The target is a bacterial DUF2188 domain-containing protein, possibly one domain of it: MAKSGRTVSQRDDGTWANQKDGGRRATSLHKSQKQAADAARQNLKIEGGGELKIKNEDGKIRQKDTIAPAKDPFPPNG

The starting antibody Fv, numbered sequentially along each chain, is: VH: EVQLVESGGGLVKPGGSLRLSCAASGFTFSKYAMSWVRQTPEKRLEWVATINSKGDNTYFPDSVQGRFTISRDNAKNSLYLQMNSLRAEDTAVYYCARFDNGYVSDPMDSWGQGTTVTVSS VL: DIVMTQTPLSLSVTPGQPASISCKSSQSLENLQGDNLLNWYLQKPGQSPQLLIYLASNRFSGVPDRFSGSGSGTDFTLKISRVEAEDVGVYYCLQAVDDVDTFGGGTKVEIK

Backbone model:
Amino acid sequence: MAKSGRTVSQRDDGTWANQKDGGRRATSLHKSQKQAADAARQNLKIEGGGELKIKNEDGKIRQKDTIAPAKDPFPPNG
Amino acid sequence: EVQLVESGGGLVKPGGSLRLSCAASGFTFSKYAMSWVRQTPEKRLEWVATINSKGDNTYFPDSVQGRFTISRDNAKNSLYLQMNSLRAEDTAVYYCARFDNGYVSDPMDSWGQGTTVTVSS
Amino acid sequence: DIVMTQTPLSLSVTPGQPASISCKSSQSLENLQGDNLLNWYLQKPGQSPQLLIYLASNRFSGVPDRFSGSGSGTDFTLKISRVEAEDVGVYYCLQAVDDVDTFGGGTKVEIK
């Protein structure tokens, strides 16, 4: 059951946002799409897995990934 | 210079309605999420509503959900709060505030002067 | 909801002396990237709130360096190294971790 979802998108100021689907605010902001996607994958792994959507600069979905949960949900020092 | 000016406060009886307005200037209003925050007579600050920059997503605490509506008119640089079914506990000074989109903590970097709503028999 | 607890409820400070305000949260305000999602506001008498500190420790533009924020996780502190008359007012912390904005109860700072 993919219970969580996250979207990576570029904001008007050029930063890339990692945001929980349906959430009001970004969980984290990054200089690059890759950094935001890596952060979103890490969040999804700890959250029990889910769907990652990555949008282009124009707002269209470029990529969707299904992320498996982490084996250790309580990693040392997060 | 960023300016936010609230209006529309007043005295209203329980069960009544009021519509608050916030006029924005000195920045590109359509790029910013906006919030209403109220301050009770006991000086507690309580979040009341948030609207995203486009105006198509709104967020409310349970205490006002279903009674209050937030909206914006980006062409007029205006933010609104429609308050229905008002209760005595809604008595407060109501502020509009702008979020700084550049930080993940979403600080409210600009606040209006507030407009007073009194709900009393 | 995340509960925010401020202590003390009020402070009476001799001008030029330091002040320290605590804000504690019922849940960690730290995201996985190590950011602490806590802002501080000051409301001076007769004015609206104004932003002082964002991301727990960063001073907002124009805020004097006698104000400093620190802490992580669930425990945060705002310090004023030398209180001046213009620093009188009510200080509020605000968590920005979830979709619900939750303020602390406020700390009133007065000059004695």

All structures here are modeled, and every binding effect is a prediction drawn from them, not a measurement.

The first candidate combines heavy K31R, at a CDR-H1 lysine grazing target D12, with light D101S, at a CDR-L3 aspartate forming salt bridges to target R24 and R25. As a result of these substitutions, predicted affinity decreases, and the starting design remains the reference. No reliable pose emerges. Serine cannot balance the arginines' charge, a plausible cause, though the heavy substitution may contribute.

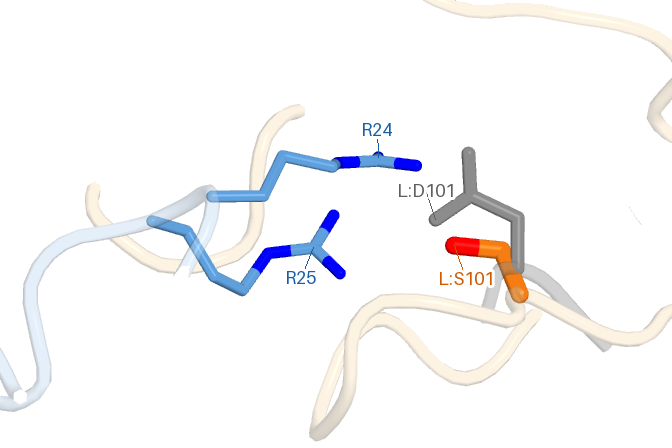
Light D101S is overlaid on the reference pose near target R24 and R25, with the old side chain gray, the new one orange and target residues blue. These views use one predicted model apiece and draw its polar contacts as dashes; a bond that most other predictions lack is treated as absent in the text.

Heavy F99A shortens a CDR-H3 residue that brushes target R24, while light D99N neutralizes one that packs against target G23 and R24 and hydrogen-bonds to the R24 backbone. Were the binder to take on both, the predicted result would be a large improvement in binding, so this candidate becomes the reference. Heavy A99 makes no lasting contact. Light N99 keeps the aspartate's contacts and adds a hydrogen bond to the target G22 backbone. Its amide can donate to backbone carbonyls, as a carboxylate cannot, which may explain part of the gain.

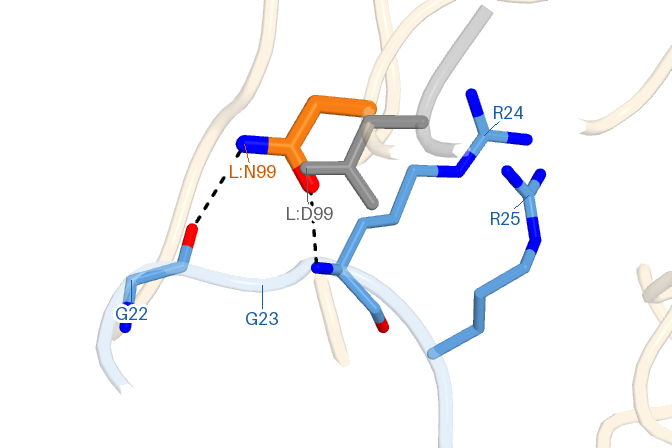
Light D99N is shown with target G22, G23, R24 and R25.

Heavy Y59F alters a CDR-H2 tyrosine that lies against target G23 and R24 and hydrogen-bonds to the G23 backbone. Its partner, light L32K in CDR-L1, replaces a leucine resting on target helix residues N43 and E47. Swapped into the reference, the pair severely impairs modeled binding and is dropped. The complex has no dependable pose. Losing the tyrosine hydroxyl or putting charge at a packing position could each be responsible.

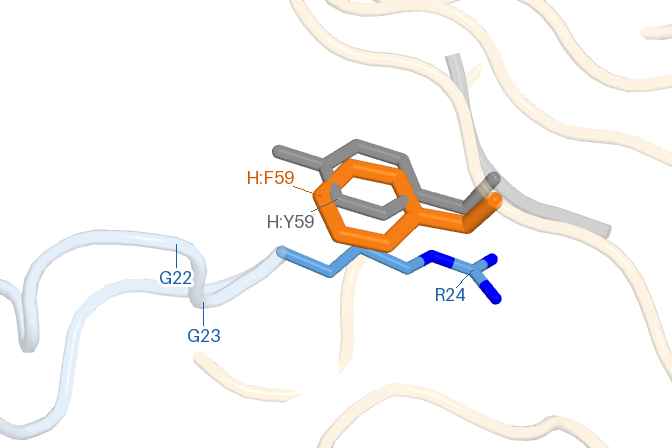
Heavy Y59F is shown with target G22, G23 and R24.

Heavy G102Q adds a side chain where CDR-H3 skims target R11 and L29, and light D98Y changes a residue whose backbone hydrogen-bonds to target R25. With these substitutions, computed affinity falls sharply, and the reference stands. The binder cannot be placed with confidence. Both residues grow, so crowding or distorted loops are possible causes.

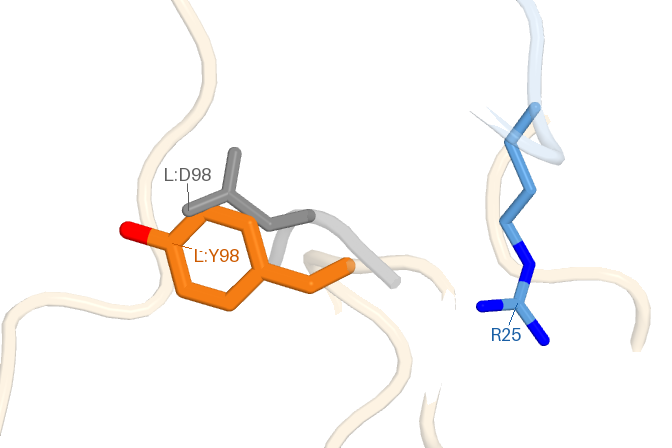
Light D98Y is shown with target R25.

Light A96R and light V97E alter CDR-L3 neighbors: the alanine's backbone hydrogen-bonds to target R25, which the valine only grazes. Were the binder to adopt them, a large loss of binding would be expected, so neither is kept. No trustworthy pose is found. A new arginine near the target's own may be repelled, and either charge could unsettle the loop.

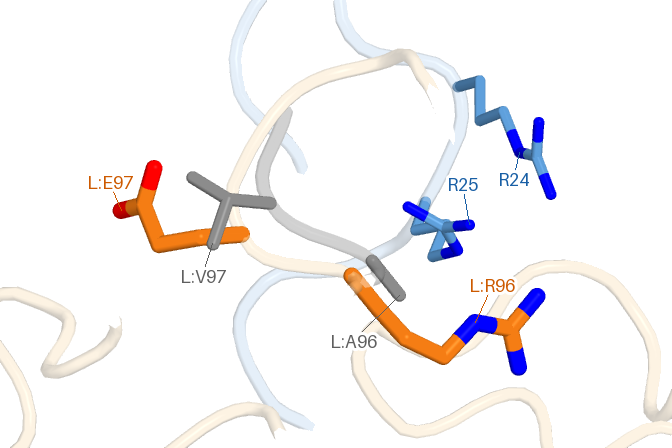
Light A96R and V97E are shown with target R24 and R25.

Heavy N101T changes a CDR-H3 residue whose backbone hydrogen-bonds to target R11, and heavy D106E lengthens an aspartate that packs and forms a salt bridge with target R25. Placed in the reference, the pair leaves predicted binding about the same and is not carried forward. Heavy T101 retains the backbone bond, heavy E106 bridges both target R24 and R25, and light L32 picks up target I46. These additions bring no clear net benefit.

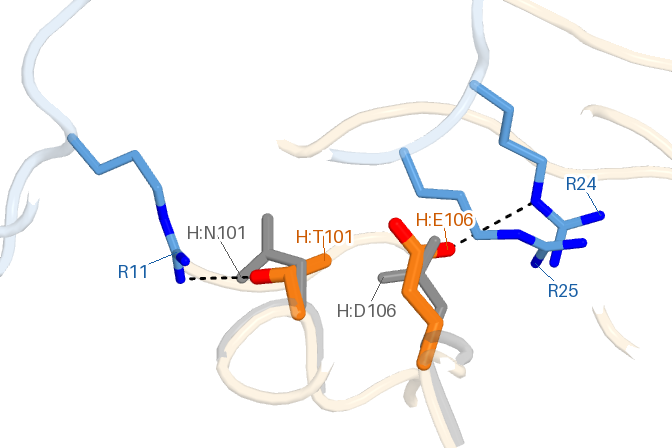
Heavy D106E and N101T are shown with target R11, R24 and R25.

Heavy S105L enlarges a residue at the fringe of target R25, while light D101F replaces the aspartate bridging target R24 and R25. As a result, modeled affinity drops steeply, and the reference is unchanged. The pose is uncertain, but exchanging a carboxylate for a bulky ring probably leaves the arginines poorly compensated.

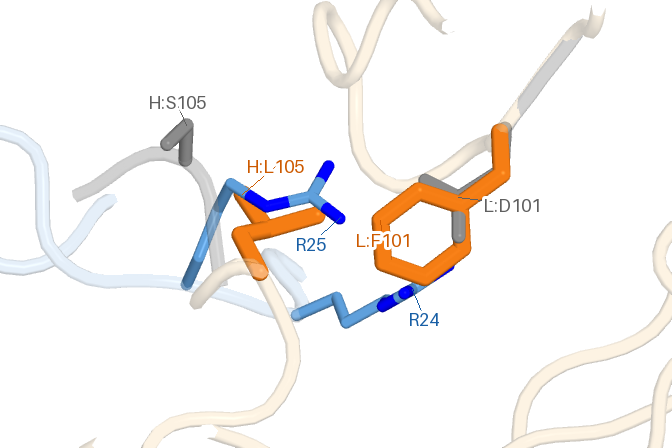
Light D101F and heavy S105L are overlaid on the reference pose near target R24 and R25.

Light L32I reshapes the leucine on target N43 and E47. Beside it, light Q33M replaces a glutamine that packs against target strand residues T27 and S28 and hydrogen-bonds to N43. Were the binder to take on both, predicted binding would improve, making this candidate the reference. Light I32 adds target I46 to its contacts, and light M33 keeps the strand packing without the hydrogen bond. Better nonpolar fit seems to outweigh that loss, though the two contributions cannot be separated.

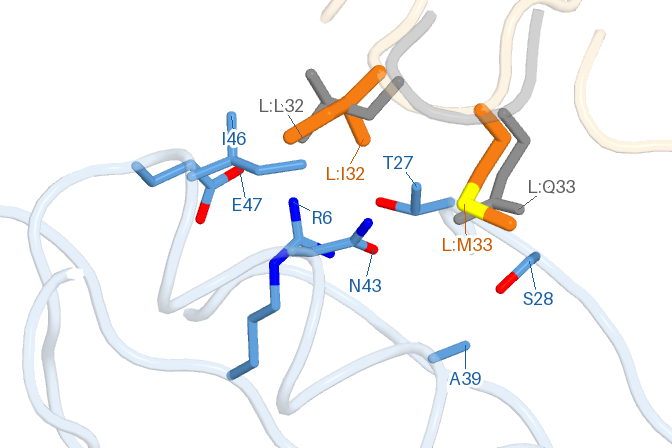
Light Q33M and L32I are shown with target T27, S28, N43, I46 and E47.

Heavy Y103F removes a hydroxyl from a residue lightly touching target L29, and heavy D106V removes the acid paired with target R25. Swapped into the reference, they greatly weaken computed binding and are discarded. Heavy F103 packs on target R11 and L29, and heavy G102 gains a backbone hydrogen bond with target A26. However, heavy V106 makes no stable contact, and light N31 loses its bond to the target T27 backbone. The lost polar interactions likely matter more than the gains.

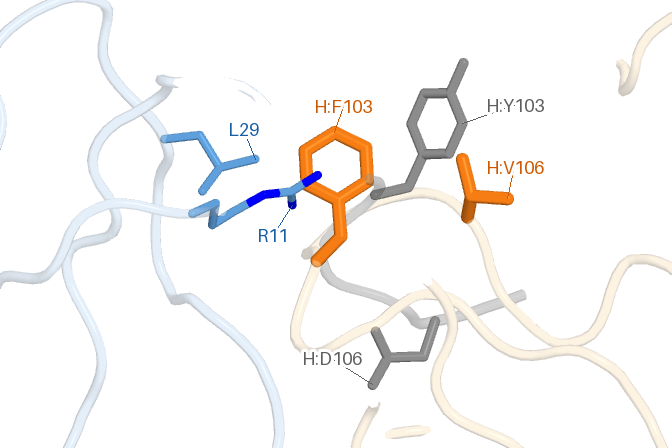
Heavy Y103F and D106V are shown near target R11 and L29, with the reference overlaid on the new pose.

Heavy S35W in CDR-H1 and light V97I enlarge residues that just reach target R24 and R25, respectively. With both in place, expected affinity decreases greatly, and the reference stays. Modeling gives no convincing pose. Tryptophan may be too large for the space beside R24, although its effect is not isolated.

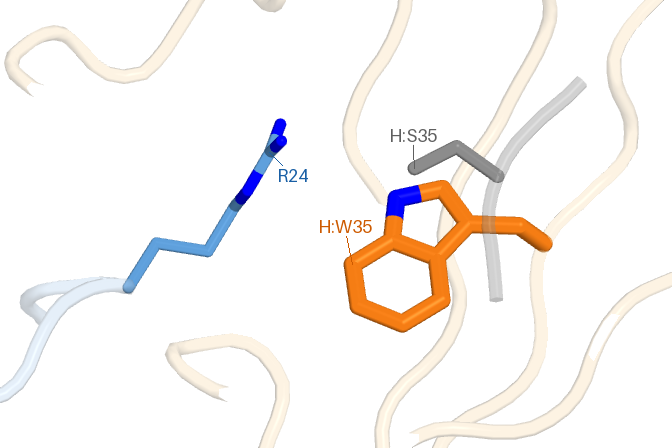
Heavy S35W is shown with target R24.

Light D98Q and light D101Q turn two aspartates into amides; the first binds target R25 through its backbone, and the second pairs with target R24 and R25. Were the binder to accept both, it would suffer a large predicted loss of binding, so they are set aside. No pose is well supported. Glutamine offers hydrogen bonds but no negative charge, which this site appears to need.

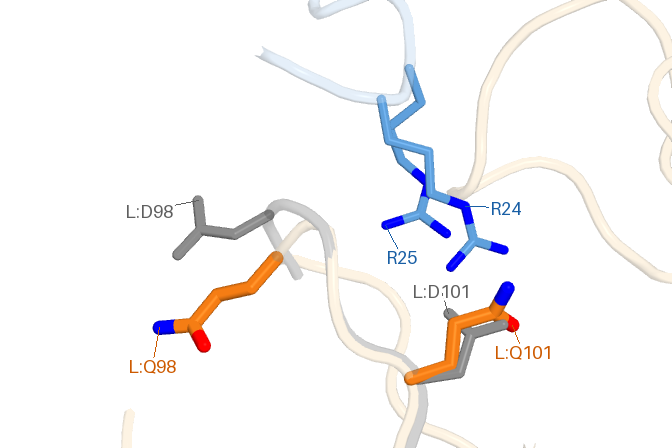
Light D101Q and D98Q are overlaid on the reference pose near target R24 and R25.

Heavy Y59Q replaces the tyrosine against target G23 and R24, and heavy Y103R replaces the one grazing target L29. Introduced into the reference, they strongly impair modeled binding and are not retained. The binder's placement is unresolved. Lost aromatic packing and added positive charge near an arginine-rich surface are both plausible causes.

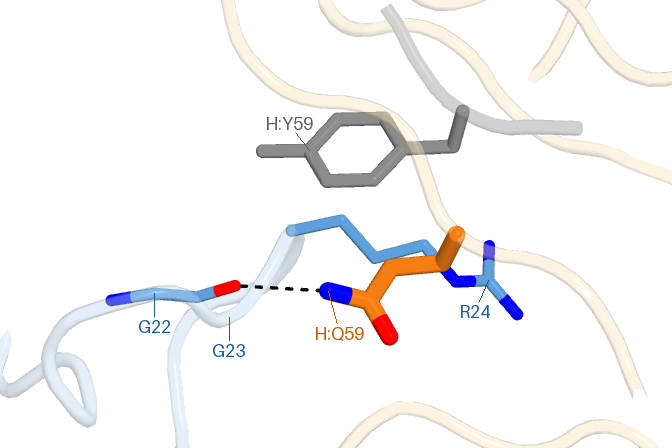
Heavy Y59Q is shown with target G22, G23 and R24.

Heavy Y59P changes the same tyrosine on target G23 and R24, while heavy D106N neutralizes the acid paired with target R25. As a result, predicted affinity falls markedly, leaving the reference in place. Heavy P59 still touches R24 but loses both packing and hydrogen bonding with G23. Heavy N106 stays against R25, with a hydrogen bond replacing the salt bridge. Either change could account for the decline.

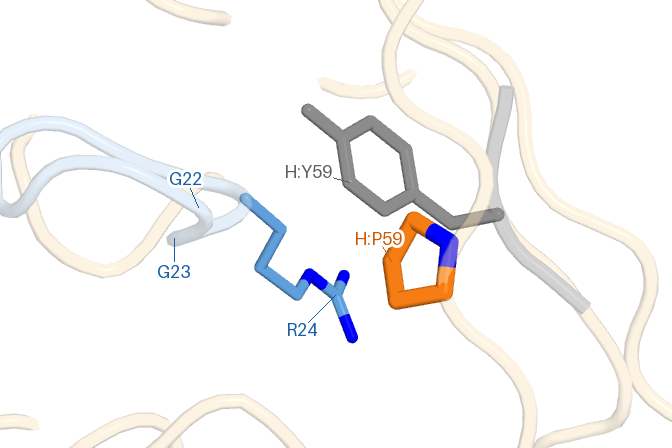
Heavy Y59P is shown with target G22, G23 and R24.

Heavy T50W replaces a CDR-H2 threonine that packs and hydrogen-bonds with target R24, and light M33H replaces the methionine on target T27 and S28. Were the binder to take on both, computed binding would weaken, so the reference is kept. Light H33 preserves the packing and hydrogen-bonds to target N43, but heavy W50 only packs against R24. Heavy W47 loses R24, heavy Y59 shifts from target G23 to G22, heavy N57 bonds to the G23 backbone, and heavy V104 gains target L29. The rearrangement suggests that tryptophan disturbs the fit around R24.

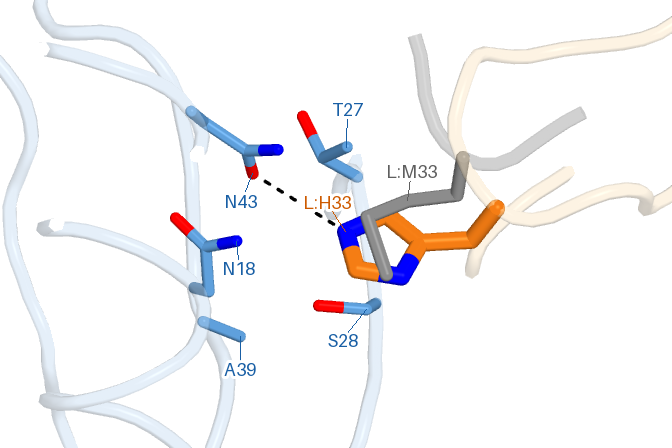
Light M33H is shown with target T27, S28 and N43.

Light I32L and light N99D restore two starting residues, replacing the isoleucine on target N43, I46 and E47 and the asparagine bonded to the target G22 and R24 backbone. Swapped into the reference, they sharply reduce predicted binding and are dropped. The I46 contact and G22 bond disappear, while heavy K31 and V104 gain packing on target D12 and S28, respectively. This supports the value of the lost contacts without showing which matters more.

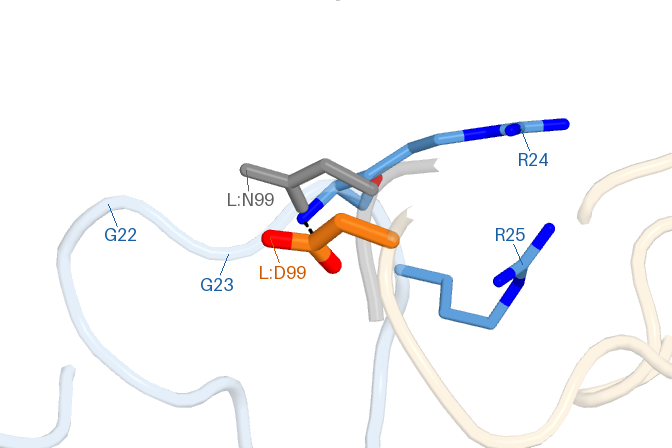
Light N99D is shown with target G22, G23, R24 and R25.

Light N31D changes the asparagine hydrogen-bonded to the target T27 backbone, and light D101M removes the acid bridging target R24 and R25. With these substitutions, modeled affinity decreases greatly, and neither is kept. No credible pose results. Aspartate lacks the amide's donor and methionine lacks charge, so two polar anchors may fail together.

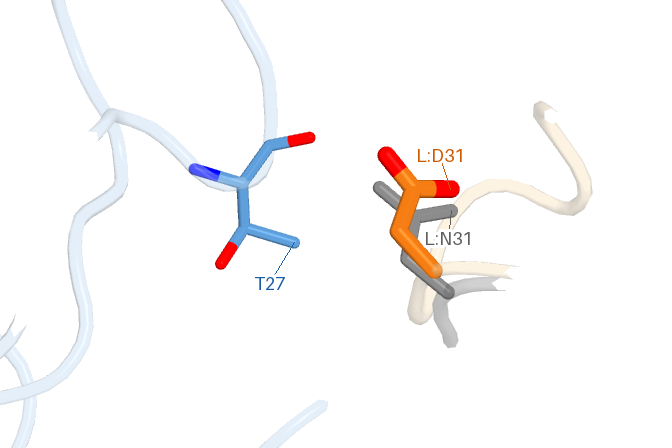
Light N31D is overlaid on the reference pose near target T27.

Heavy V104I enlarges a valine skirting target R25 through S28, and light I32F puts a ring in place of the isoleucine on target N43, I46 and E47. Were the binder to adopt both, a large loss of binding would be expected, so the reference holds. Heavy I104 packs on target L29, but light F32 retains only I46, and light M33 loses target T27. The ring may fit the helix poorly and displace its neighbor.

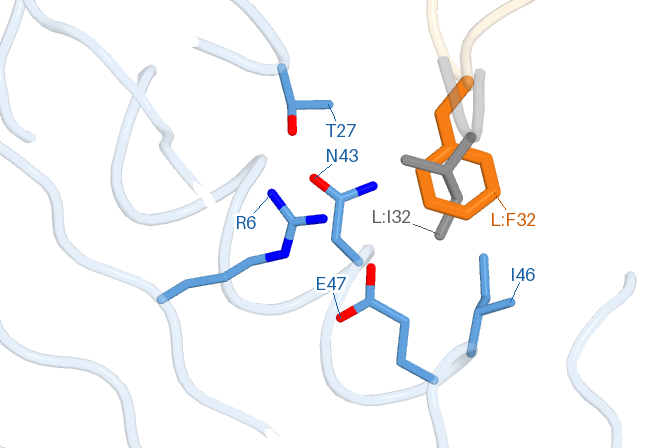
Light I32F is shown with target T27, N43, I46 and E47.

Heavy D106E again lengthens the acid paired with target R25, now alongside light E30V, at a CDR-L1 position without lasting target contact. Swapped into the reference, the pair boosts predicted binding and is carried forward. Heavy E106 packs on R25 and forms its salt bridge with target R24, while light V30 still makes no persistent contact. Since heavy D106E earlier appeared in a neutral pair, the contacts alone do not explain the gain.

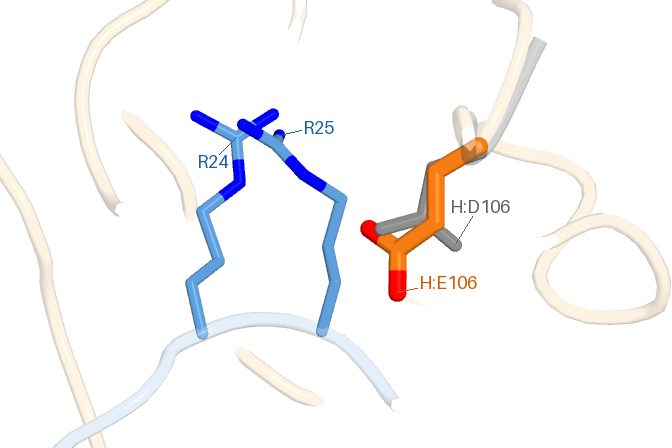
Heavy D106E is shown with target R24 and R25.

This candidate is the best overall, with a confidently modeled interface and far better predicted binding than the start. It carries heavy F99A and D106E and light E30V, L32I, Q33M and D99N: VH: EVQLVESGGGLVKPGGSLRLSCAASGFTFSKYAMSWVRQTPEKRLEWVATINSKGDNTYFPDSVQGRFTISRDNAKNSLYLQMNSLRAEDTAVYYCARADNGYVSEPMDSWGQGTTVTVSS VL: DIVMTQTPLSLSVTPGQPASISCKSSQSLVNIMGDNLLNWYLQKPGQSPQLLIYLASNRFSGVPDRFSGSGSGTDFTLKISRVEAEDVGVYYCLQAVDNVDTFGGGTKVEIK

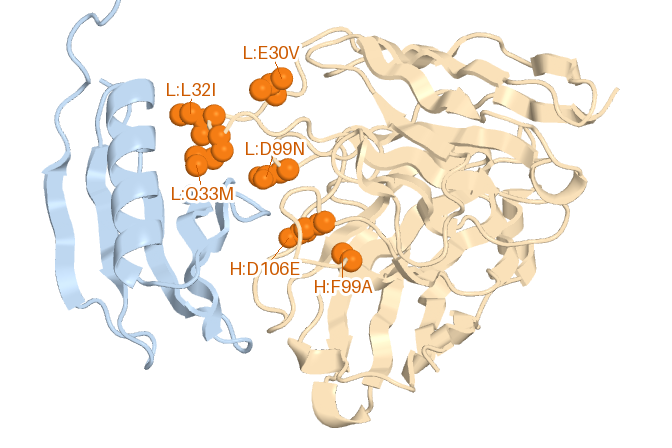
The final complex shows the target in pale blue, the binder in pale orange and side chains differing from the start as orange spheres.

The predictions favor a binder built around target R24 and R25, with acids at light 101 and heavy 106. Heavy W47, T50 and Y59 pack around R24, while the backbones of light A96 and D98 hold R25. The target backbone calls for hydrogen-bonding side chains: asparagine at light 99 for G22 and R24, tyrosine at heavy 59 for G23, and asparagine at light 31 for T27. Heavy N101 adds bonds to target R11. Moderately sized nonpolar residues are favored nearby, with light I32 on the target helix and light M33 on the strand.

Because substitutions come in pairs, individual preferences remain inferences. Still, the models argue against neutralizing either key acid, replacing heavy Y59, adding positive charge at the interface, or introducing large rings at heavy 35 and 50 or light 32 and 98.